Tuning a nanobody against a Micrococcaceae antitoxin protein

The target is an antitoxin Xre/MbcA/ParS-like toxin-binding domain-containing protein from Micrococcaceae.

Target sequence: MSMISVGQAYRETSRMDIHTVARELNEALGPTLVAVLAGVRDRKLPGKWAKPDGVSPRHESERRLKTAHRVWRSLSQSTDAHIARSWFISLNPLLDETAPVEALNAGMDRAVLEAAAAYLADAHDI

Starting nanobody, numbered sequentially along the chain: QVQLVETGGGLVQAGGSLRLSCAASGRTFSILFVAWFRQAPGTEREFVALIFRGGVELYADSVKGRFVISRDNDKNMAYLQMNSLKSEDTAIYYCGALKAGFTLSDNLPPSVAYWGQGTQVTVSS

Predicted complex (target, then binder):
Amino acid sequence: MSMISVGQAYRETSRMDIHTVARELNEALGPTLVAVLAGVRDRKLPGKWAKPDGVSPRHESERRLKTAHRVWRSLSQSTDAHIARSWFISLNPLLDETAPVEALNAGMDRAVLEAAAAYLADAHDI
Amino acid sequence: QVQLVETGGGLVQAGGSLRLSCAASGRTFSILFVAWFRQAPGTEREFVALIFRGGVELYADSVKGRFVISRDNDKNMAYLQMNSLKSEDTAIYYCGALKAGFTLSDNLPPSVAYWGQGTQVTVSS
């Protein structure tokens, strides 16, 4: 089975409009976790972003949402959705024992991408 | 498994303050976040605030600026400092926790895995 690469997932997410990205993340992680990873304190913003004609996230939130979506696509295609969701909220040794949603909140997009790539490499080598 | 016990509820005048405590026991090293919810008679349980192990906080709009959540990981305690209380804050307050490393159930958004028994807060006019 061919594993979707993080680079391929990046290109796919870059073509999607941000409102669709937000809606898919809300369905995958729930709006509370999406608010956290996007770096916003308003738990209602992810629902507003998810509407096709809704409010657009600010640049920093958009960046985090796209990073999260890229990781989500890669993990869920290589594992199942429940394992992929659990990864976002599990303490990660490559992220100084923080959860990926917390690391995204802190703006550590590259570190999260690298941790996801490492996870996928280990899962594939089994 | 984790057990949670809320304390610190009571009767307070509008404008006053209370501090709620949530004591966790059992396998507490794995608690990812602690959250406070509240429920007034005839309503659904409503989100109030949460705090992650790493210190990230989130608040409901209705309490932002008035309530402060905190945690002491060494003591397995979480706290909700409630200031400038209003009659609409009257409710049973529950703490809840989600364990790190566990696969969530099929629920979206993430579900609270453990609940306390609740503590009553009553704000008089």
């Amino acid at each position: 089975m061919s594993m979707i690469s993080v680079g391929q997932a990046y290109r796919e997410t870059s073509r999607m409009d941000i409102h669709t990205v937000a809606r898919e993340l809300n369905e995958a992680l729930g709006p509370t976790l999406v608010a956290v990873l996007a770096g916003v304190r308003d738990r209602k913003l992810p629902g507003k972003w998810a509407k096709p004609d809704g409010v657009s996230p600010r640049h920093e939130s958009e960046r985090r949402l796209k990073t999260a979506h890229r990781v989500w696509r890669s993990l869920s295609q290589s594992t199942d959705a429940h394992i992929a969701r659990s990864w976002f909220i599990s303490l990660n040794p490559l992220l100084d024992e923080t959860a990926p949603v917390e690391a995204l909140n802190a703006g550590m997009d590259r570190a999260v991408l690298e941790a996801a790539a490492a996870y996928l490499a280990d899962a594939h080598d089994i | 498994q984790v057990q949670l016990v809320e304390t610190g509820g009571g009767l307070v005048q509008a404008g006053g303050s209370l501090r709620l405590s949530c004591a966790a026991s059992g396998r507490t090293f794995s608690i990812l976040f602690v959250a406070w919810f509240r429920q007034a008679p005839g309503t659904e349980r409503e989100f109030v605030a949460l705090i992650f192990r790493g210190g990230v906080e989130l608040y409901a709009d209705s309490v932002k600026g008035r309530f402060v959540i905190s945690r002491d990981n060494d003591k397995n305690m979480a706290y909700l400092q409630m200031n400038s209380l209003k009659s609409e804050d009257t409710a049973i307050y529950y703490c809840g926790a989600l364990k790190a490393g566990f696969t969530l159930s099929d629920n979206l958004p993430p579900s609270v895995a453990y609940w306390g028994q609740g503590t009553q807060v009553t704000v008089s006019s």

All structures and binding outcomes here are computed predictions, not measurements.

Q: Would V56I be expected to strengthen the binder's grip on the target?

A: Yes, predicted binding strengthens, and this mutant becomes the current lead. The starting nanobody has no reliably modelled position on the target, whereas Ile56, in CDR2, now rests against target Val36, Glu102 and Asn105. Isoleucine's extra carbon probably helps it reach the hydrophobic Val36.

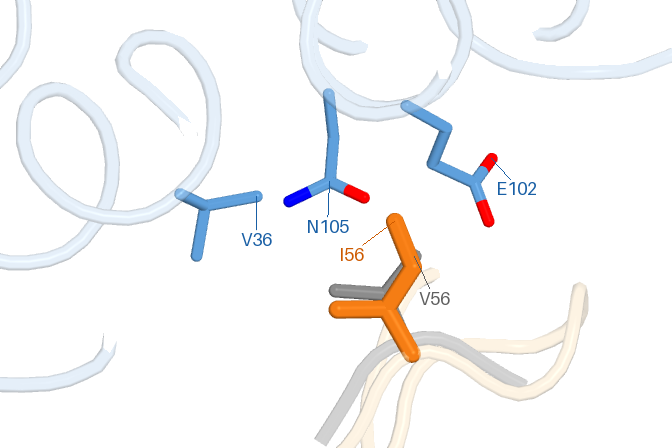
V56I is shown with the old side chain in gray, the new one in orange, and target Val36, Glu102 and Asn105 in blue. Only one of the repeated predictions is pictured each time, with dashes for its possible hydrogen bonds; the description keeps to bonds found in a majority of the models.

Q: Is F52M+L58F+F102L predicted to damage the interface?

A: Yes, modelled binding suffers, and the current lead stays. Binder Phe52 and Leu58 normally share target Val36, while binder Phe102 grazes target Ser86 and Ile89. The mutant cannot be placed with confidence. All three replacements are hydrophobic, which suggests that shape matters too.

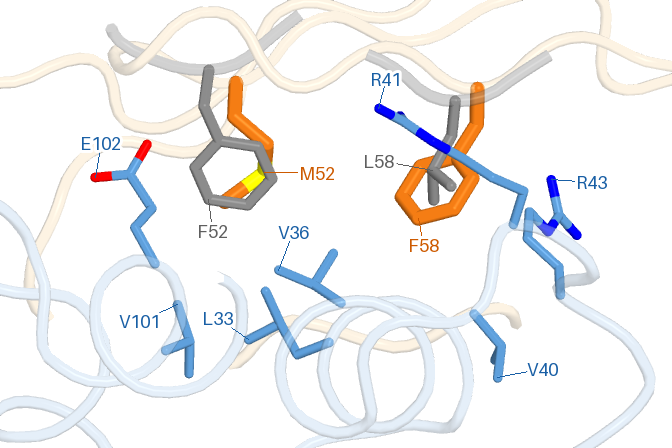
L58F and F52M appear with target residues including Val36, Arg41 and Glu102.

Q: Does R53V+L58V+L98V+D106T hold the target as well as the current lead in the model?

A: No, it is predicted to hold far less well, with no dependable pose. In the current lead, binder Arg53 meets target Leu91, Leu58 meets target Val36 and Arg41, and Leu98 meets target Ile89, while Asp106 has no steady partner. Shorter valines may fail to span those gaps, though no single substitution can be blamed.

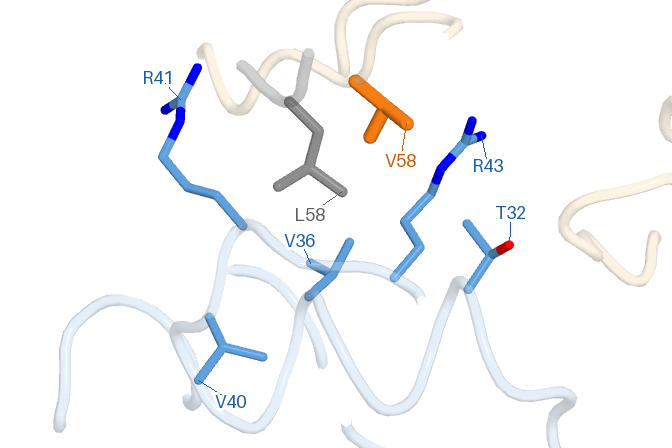
L58V is drawn near target Val36, Arg41 and Arg43.

Q: Is I56L+E57Y+L58H+P109W worth synthesizing for tighter binding?

A: No, it is predicted to bind far worse, and its placement is uncertain. Binder Ile56 and Leu58 both lean on target Val36 in the current lead, so reshaping one and making the other polar may spoil that patch. Binder Glu57, which has a backbone hydrogen bond to target Arg41, and Pro109, with no lasting contact, could also contribute.

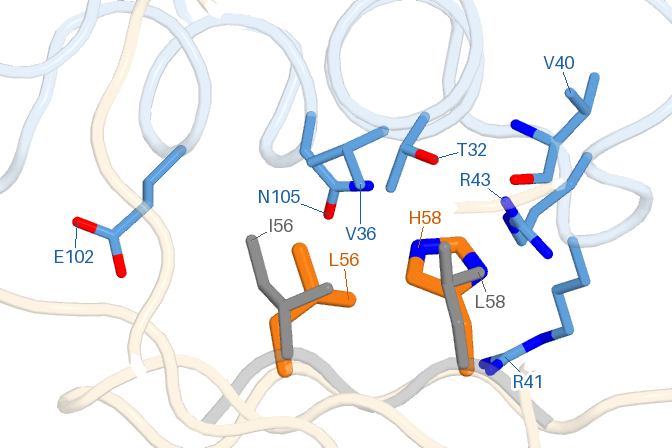
L58H and I56L are overlaid on the earlier pose, near target Val36, Arg41 and Asn105.

Q: Would E57T strengthen the modelled grip?

A: Yes, predicted binding improves, and E57T joins V56I in the current lead. The backbone hydrogen bond from binder Glu57 to target Arg41 disappears, and Thr57 finds no steady partner, so the contacts do not explain the gain.

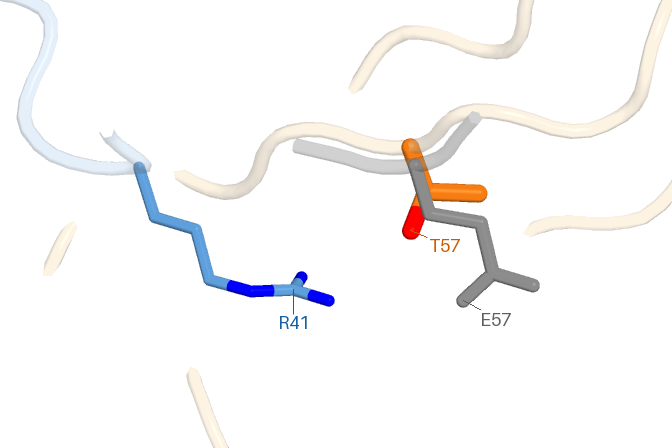
E57T is shown beside target Arg41.

Q: Does G54R damage the computed interface?

A: Yes, binding is predicted to suffer badly, so the mutant is set aside. Binder Gly54 hydrogen-bonds through its backbone to target Glu102, but with arginine no convincing complex emerges. Glycine's small size or flexibility may matter in this particular background.

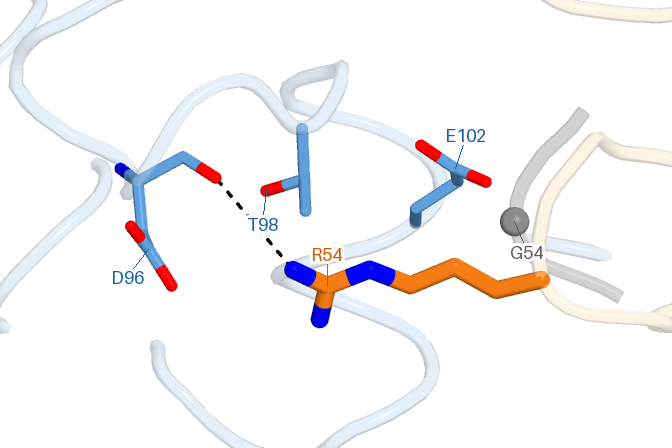
G54R appears with target Asp96, Thr98 and Glu102.

Q: Is R53G+G54F+K99L expected to hold on as well as the current lead?

A: No, its predicted hold is far weaker, with no trustworthy pose. It replaces binder Arg53, which lies against target Leu91, Gly54, which bonds to target Glu102, and Lys99, which has no steady contact. Phenylalanine may crowd CDR2, but the three effects cannot be separated.

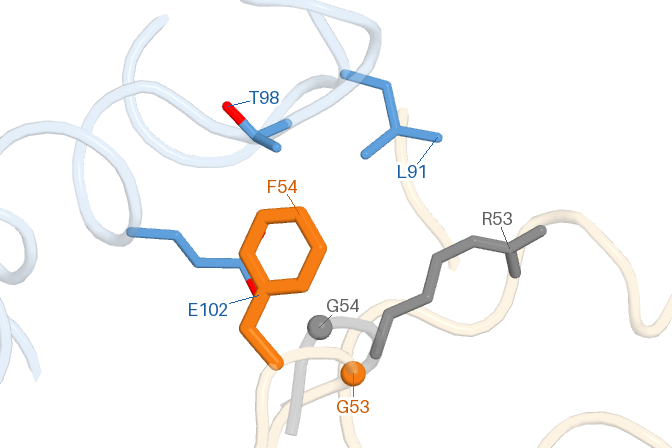
G54F and R53G are drawn with target Leu91, Thr98 and Glu102.

Q: Is V34M+G54R+F102A+L104F worth making if tighter binding is the goal?

A: Yes, it is predicted to bind better, and all four substitutions enter the current lead. In CDR3, Phe102 only brushes target Ile89, whereas Ala102 makes a backbone hydrogen bond to target Ser86. Binder Leu104 skims target Leu29 through Thr32, whereas Phe104 settles against target Leu29, Arg85 and Ile89. Binder Ala100 also gains contact with target Leu91, and Gly101 bonds backbone to backbone with target Ile89.

Binder Arg54, so costly alone, now lies along target Thr98 and Glu102 in place of glycine's hydrogen bond, while position 34 stays off the interface. Redistributing bulk may let CDR3 sit closer and make arginine tolerable, but the credit belongs to the group.

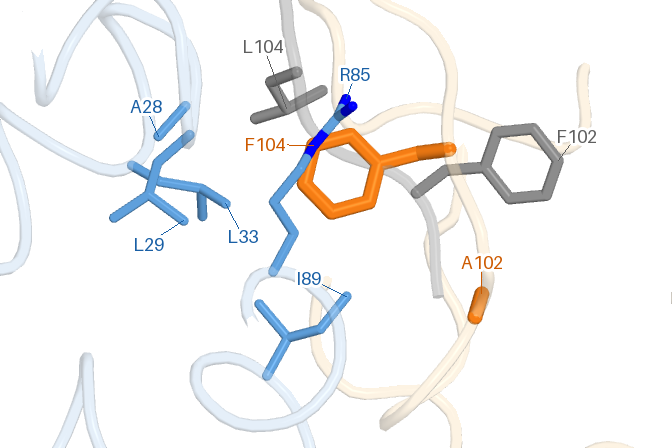
L104F and F102A appear near target Leu29, Arg85 and Ile89, with the old binder overlaid on the new pose.

Q: Would S105D tighten the predicted grip?

A: No, computed binding stays roughly where it is, and the binder keeps Ser105. Serine only grazes target Arg85, and aspartate makes no steady contact despite its complementary charge.

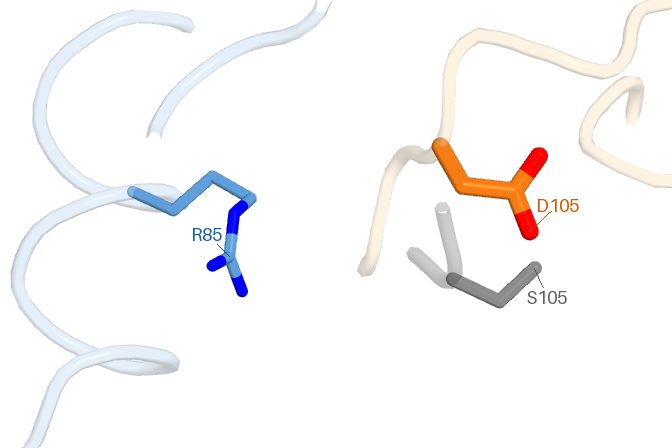
S105D is shown beside target Arg85.

Q: Is I56Y+A100R+S111W expected to harm the interface?

A: Yes, predicted binding suffers greatly, and the pose becomes unreliable. In the current lead, binder Ile56 fits against target Val36, Glu102 and Asn105, Ala100 touches target Leu91, and Ser111 has no regular partner. Much larger side chains may overfill either of the first two sites.

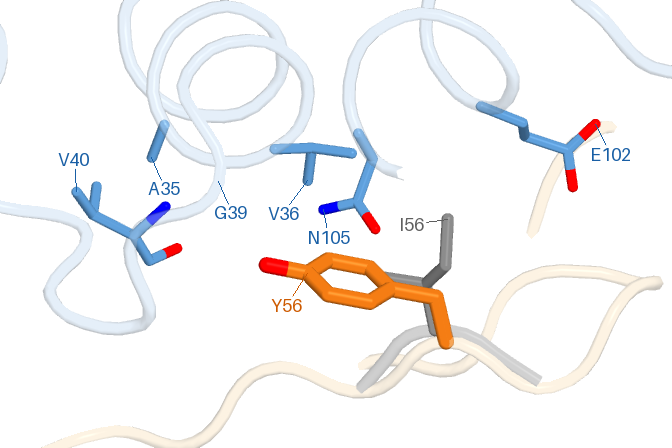
I56Y is overlaid on the earlier pose, near target Val36, Glu102 and Asn105.

Q: Does the modelled F52Y mutant hold on as well as the current lead?

A: No, it is predicted to hold far less well. Binder Phe52 sits against target Val36 and Glu102, and adding just a hydroxyl leaves no credible pose. The polar group probably lacks either room or a hydrogen-bond partner.

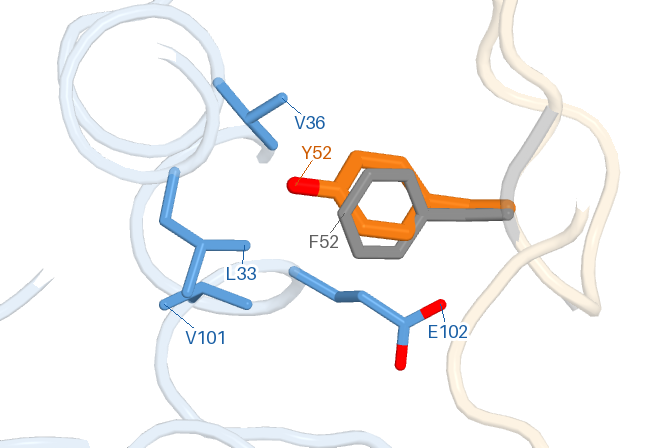
F52Y is overlaid on the earlier pose, among target Leu33, Val36, Val101 and Glu102.

Q: Is D106E worth synthesizing in search of tighter binding?

A: Probably not, as predicted binding looks unchanged and the current lead stands. Binder Asp106 hardly reaches target Arg85, while the longer Glu106 forms a salt bridge with it, and binder Pro110 gains contact with target Leu33. The cost of stripping water from the charges may cancel the benefit.

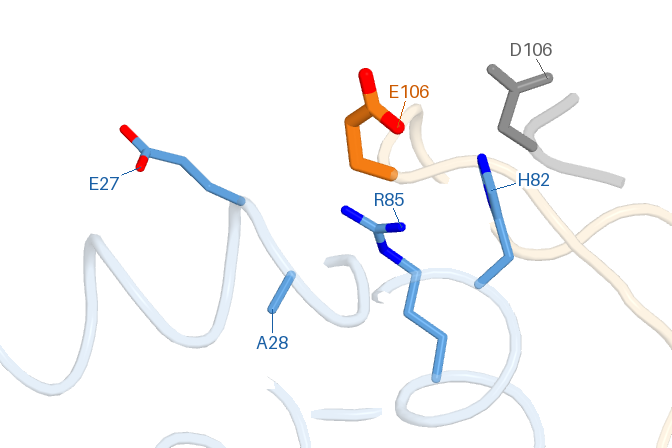
D106E appears near target His82 and Arg85, with the old binder overlaid on the new pose.

Q: Would L98I strengthen the computed grip?

A: No, it sharply weakens predicted binding, so Leu98 stays. This CDR3 leucine lightly touches target Ile89, and isoleucine loses that touch. So small a loss hardly explains the drop, though branching nearer the backbone might distort the loop.

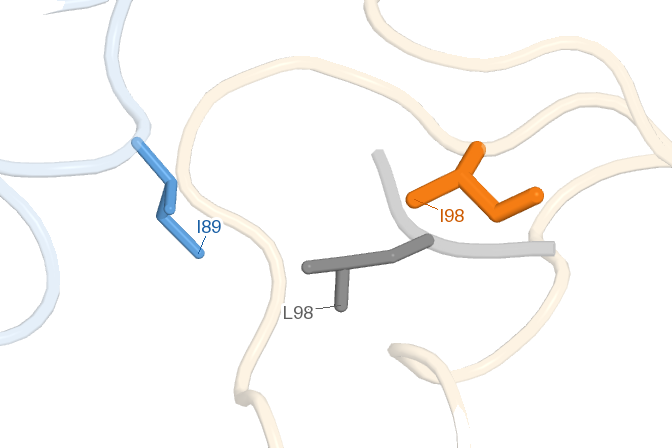
L98I is drawn with target Ile89.

Q: Does the reversal R54G damage the modelled interface?

A: No, binding is predicted to hold about level, and the current lead retains Arg54. Arginine rests on target Thr98 and Glu102, while glycine merely brushes Glu102. Those contacts seem dispensable, so the earlier gain probably comes from among V34M, F102A and L104F.

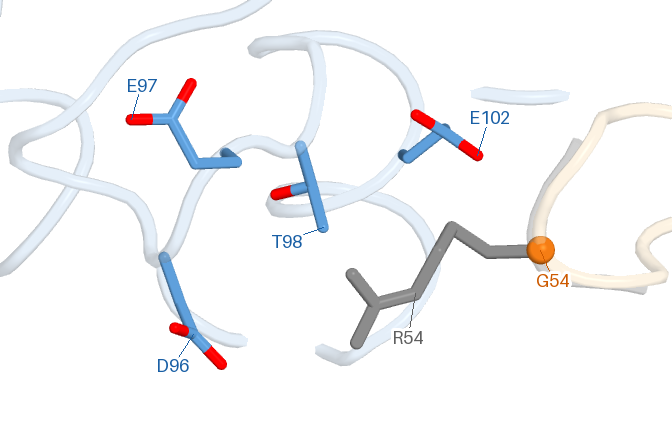
R54G appears with target Asp96, Glu97, Thr98 and Glu102.

Q: Is R53G+L98M+V112I expected to hold the target as well as the current lead?

A: Yes, its predicted hold is far better, and it becomes the current lead. Binder Arg53 only skims target Glu102, whereas Gly53 hydrogen-bonds to it through the backbone. Met98 grazes target Ile89 as leucine does, and binder position 112 remains without a steady contact.

Elsewhere, binder Phe104 trades target Ile89 for Thr32, binder Asp106 gains target Gly30 and Pro31, and binder Asp61 no longer sits near the like charge of target Asp42. Glycine may let CDR2 approach more closely, but R53G is never tested alone and also occurs in a much poorer mutant.

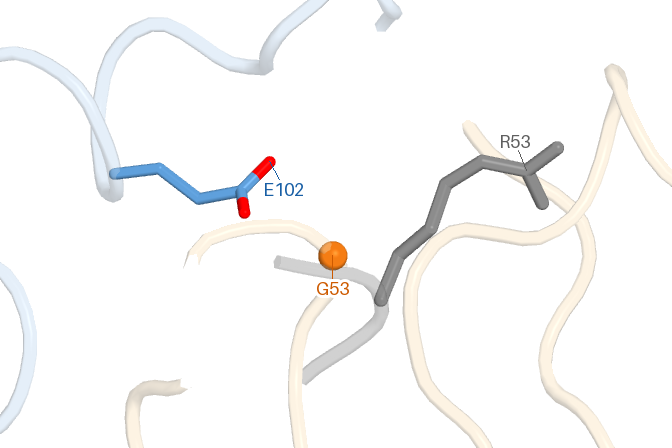
R53G is shown beside target Glu102.

The best design overall is V34M+R53G+G54R+V56I+E57T+L98M+F102A+L104F+V112I, predicted to bind far better than the start, with a confidently modelled interface.

Final sequence: QVQLVETGGGLVQAGGSLRLSCAASGRTFSILFMAWFRQAPGTEREFVALIFGRGITLYADSVKGRFVISRDNDKNMAYLQMNSLKSEDTAIYYCGAMKAGATFSDNLPPSIAYWGQGTQVTVSS

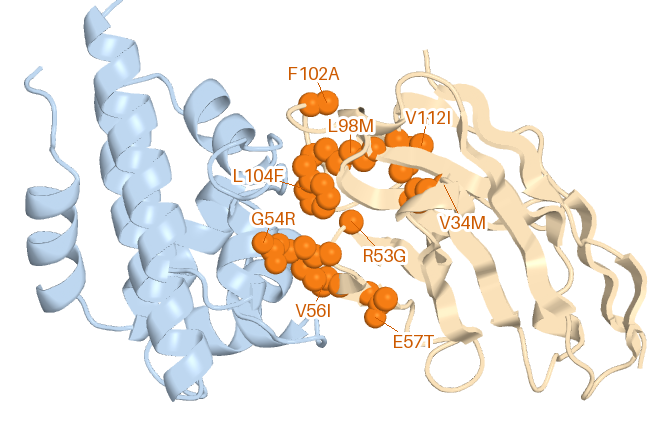
The whole complex shows the target in pale blue and the binder in pale orange, with side chains that differ from the start as orange spheres.

The predictions favor a closely fitted hydrophobic cluster around target Val36, made of binder Phe52, Ile56 and Leu58. Beside it, the backbones of binder Gly53 and Arg54 hydrogen-bond to target Glu102. In CDR3, they favor small residues at 100 to 102, with Ala100 against target Leu91 and the Gly101 backbone bonded to target Ser86 and Ile89, followed by aromatic Phe104 against target Thr32 and Leu33. Two binder acids complete the modelled interface: Asp106 hydrogen-bonds to target Thr32, and framework Asp61 forms a salt bridge with target Lys44.

The predictions disfavor tyrosine at binder position 52 and isoleucine at 98. Replacing Ile56, Leu58 or Ala100 also looks risky, although that evidence comes only from combined substitutions. Acidic substitutions near target Arg85 bring no computed gain, and bulk at binder position 54 needs judging in its own sequence background.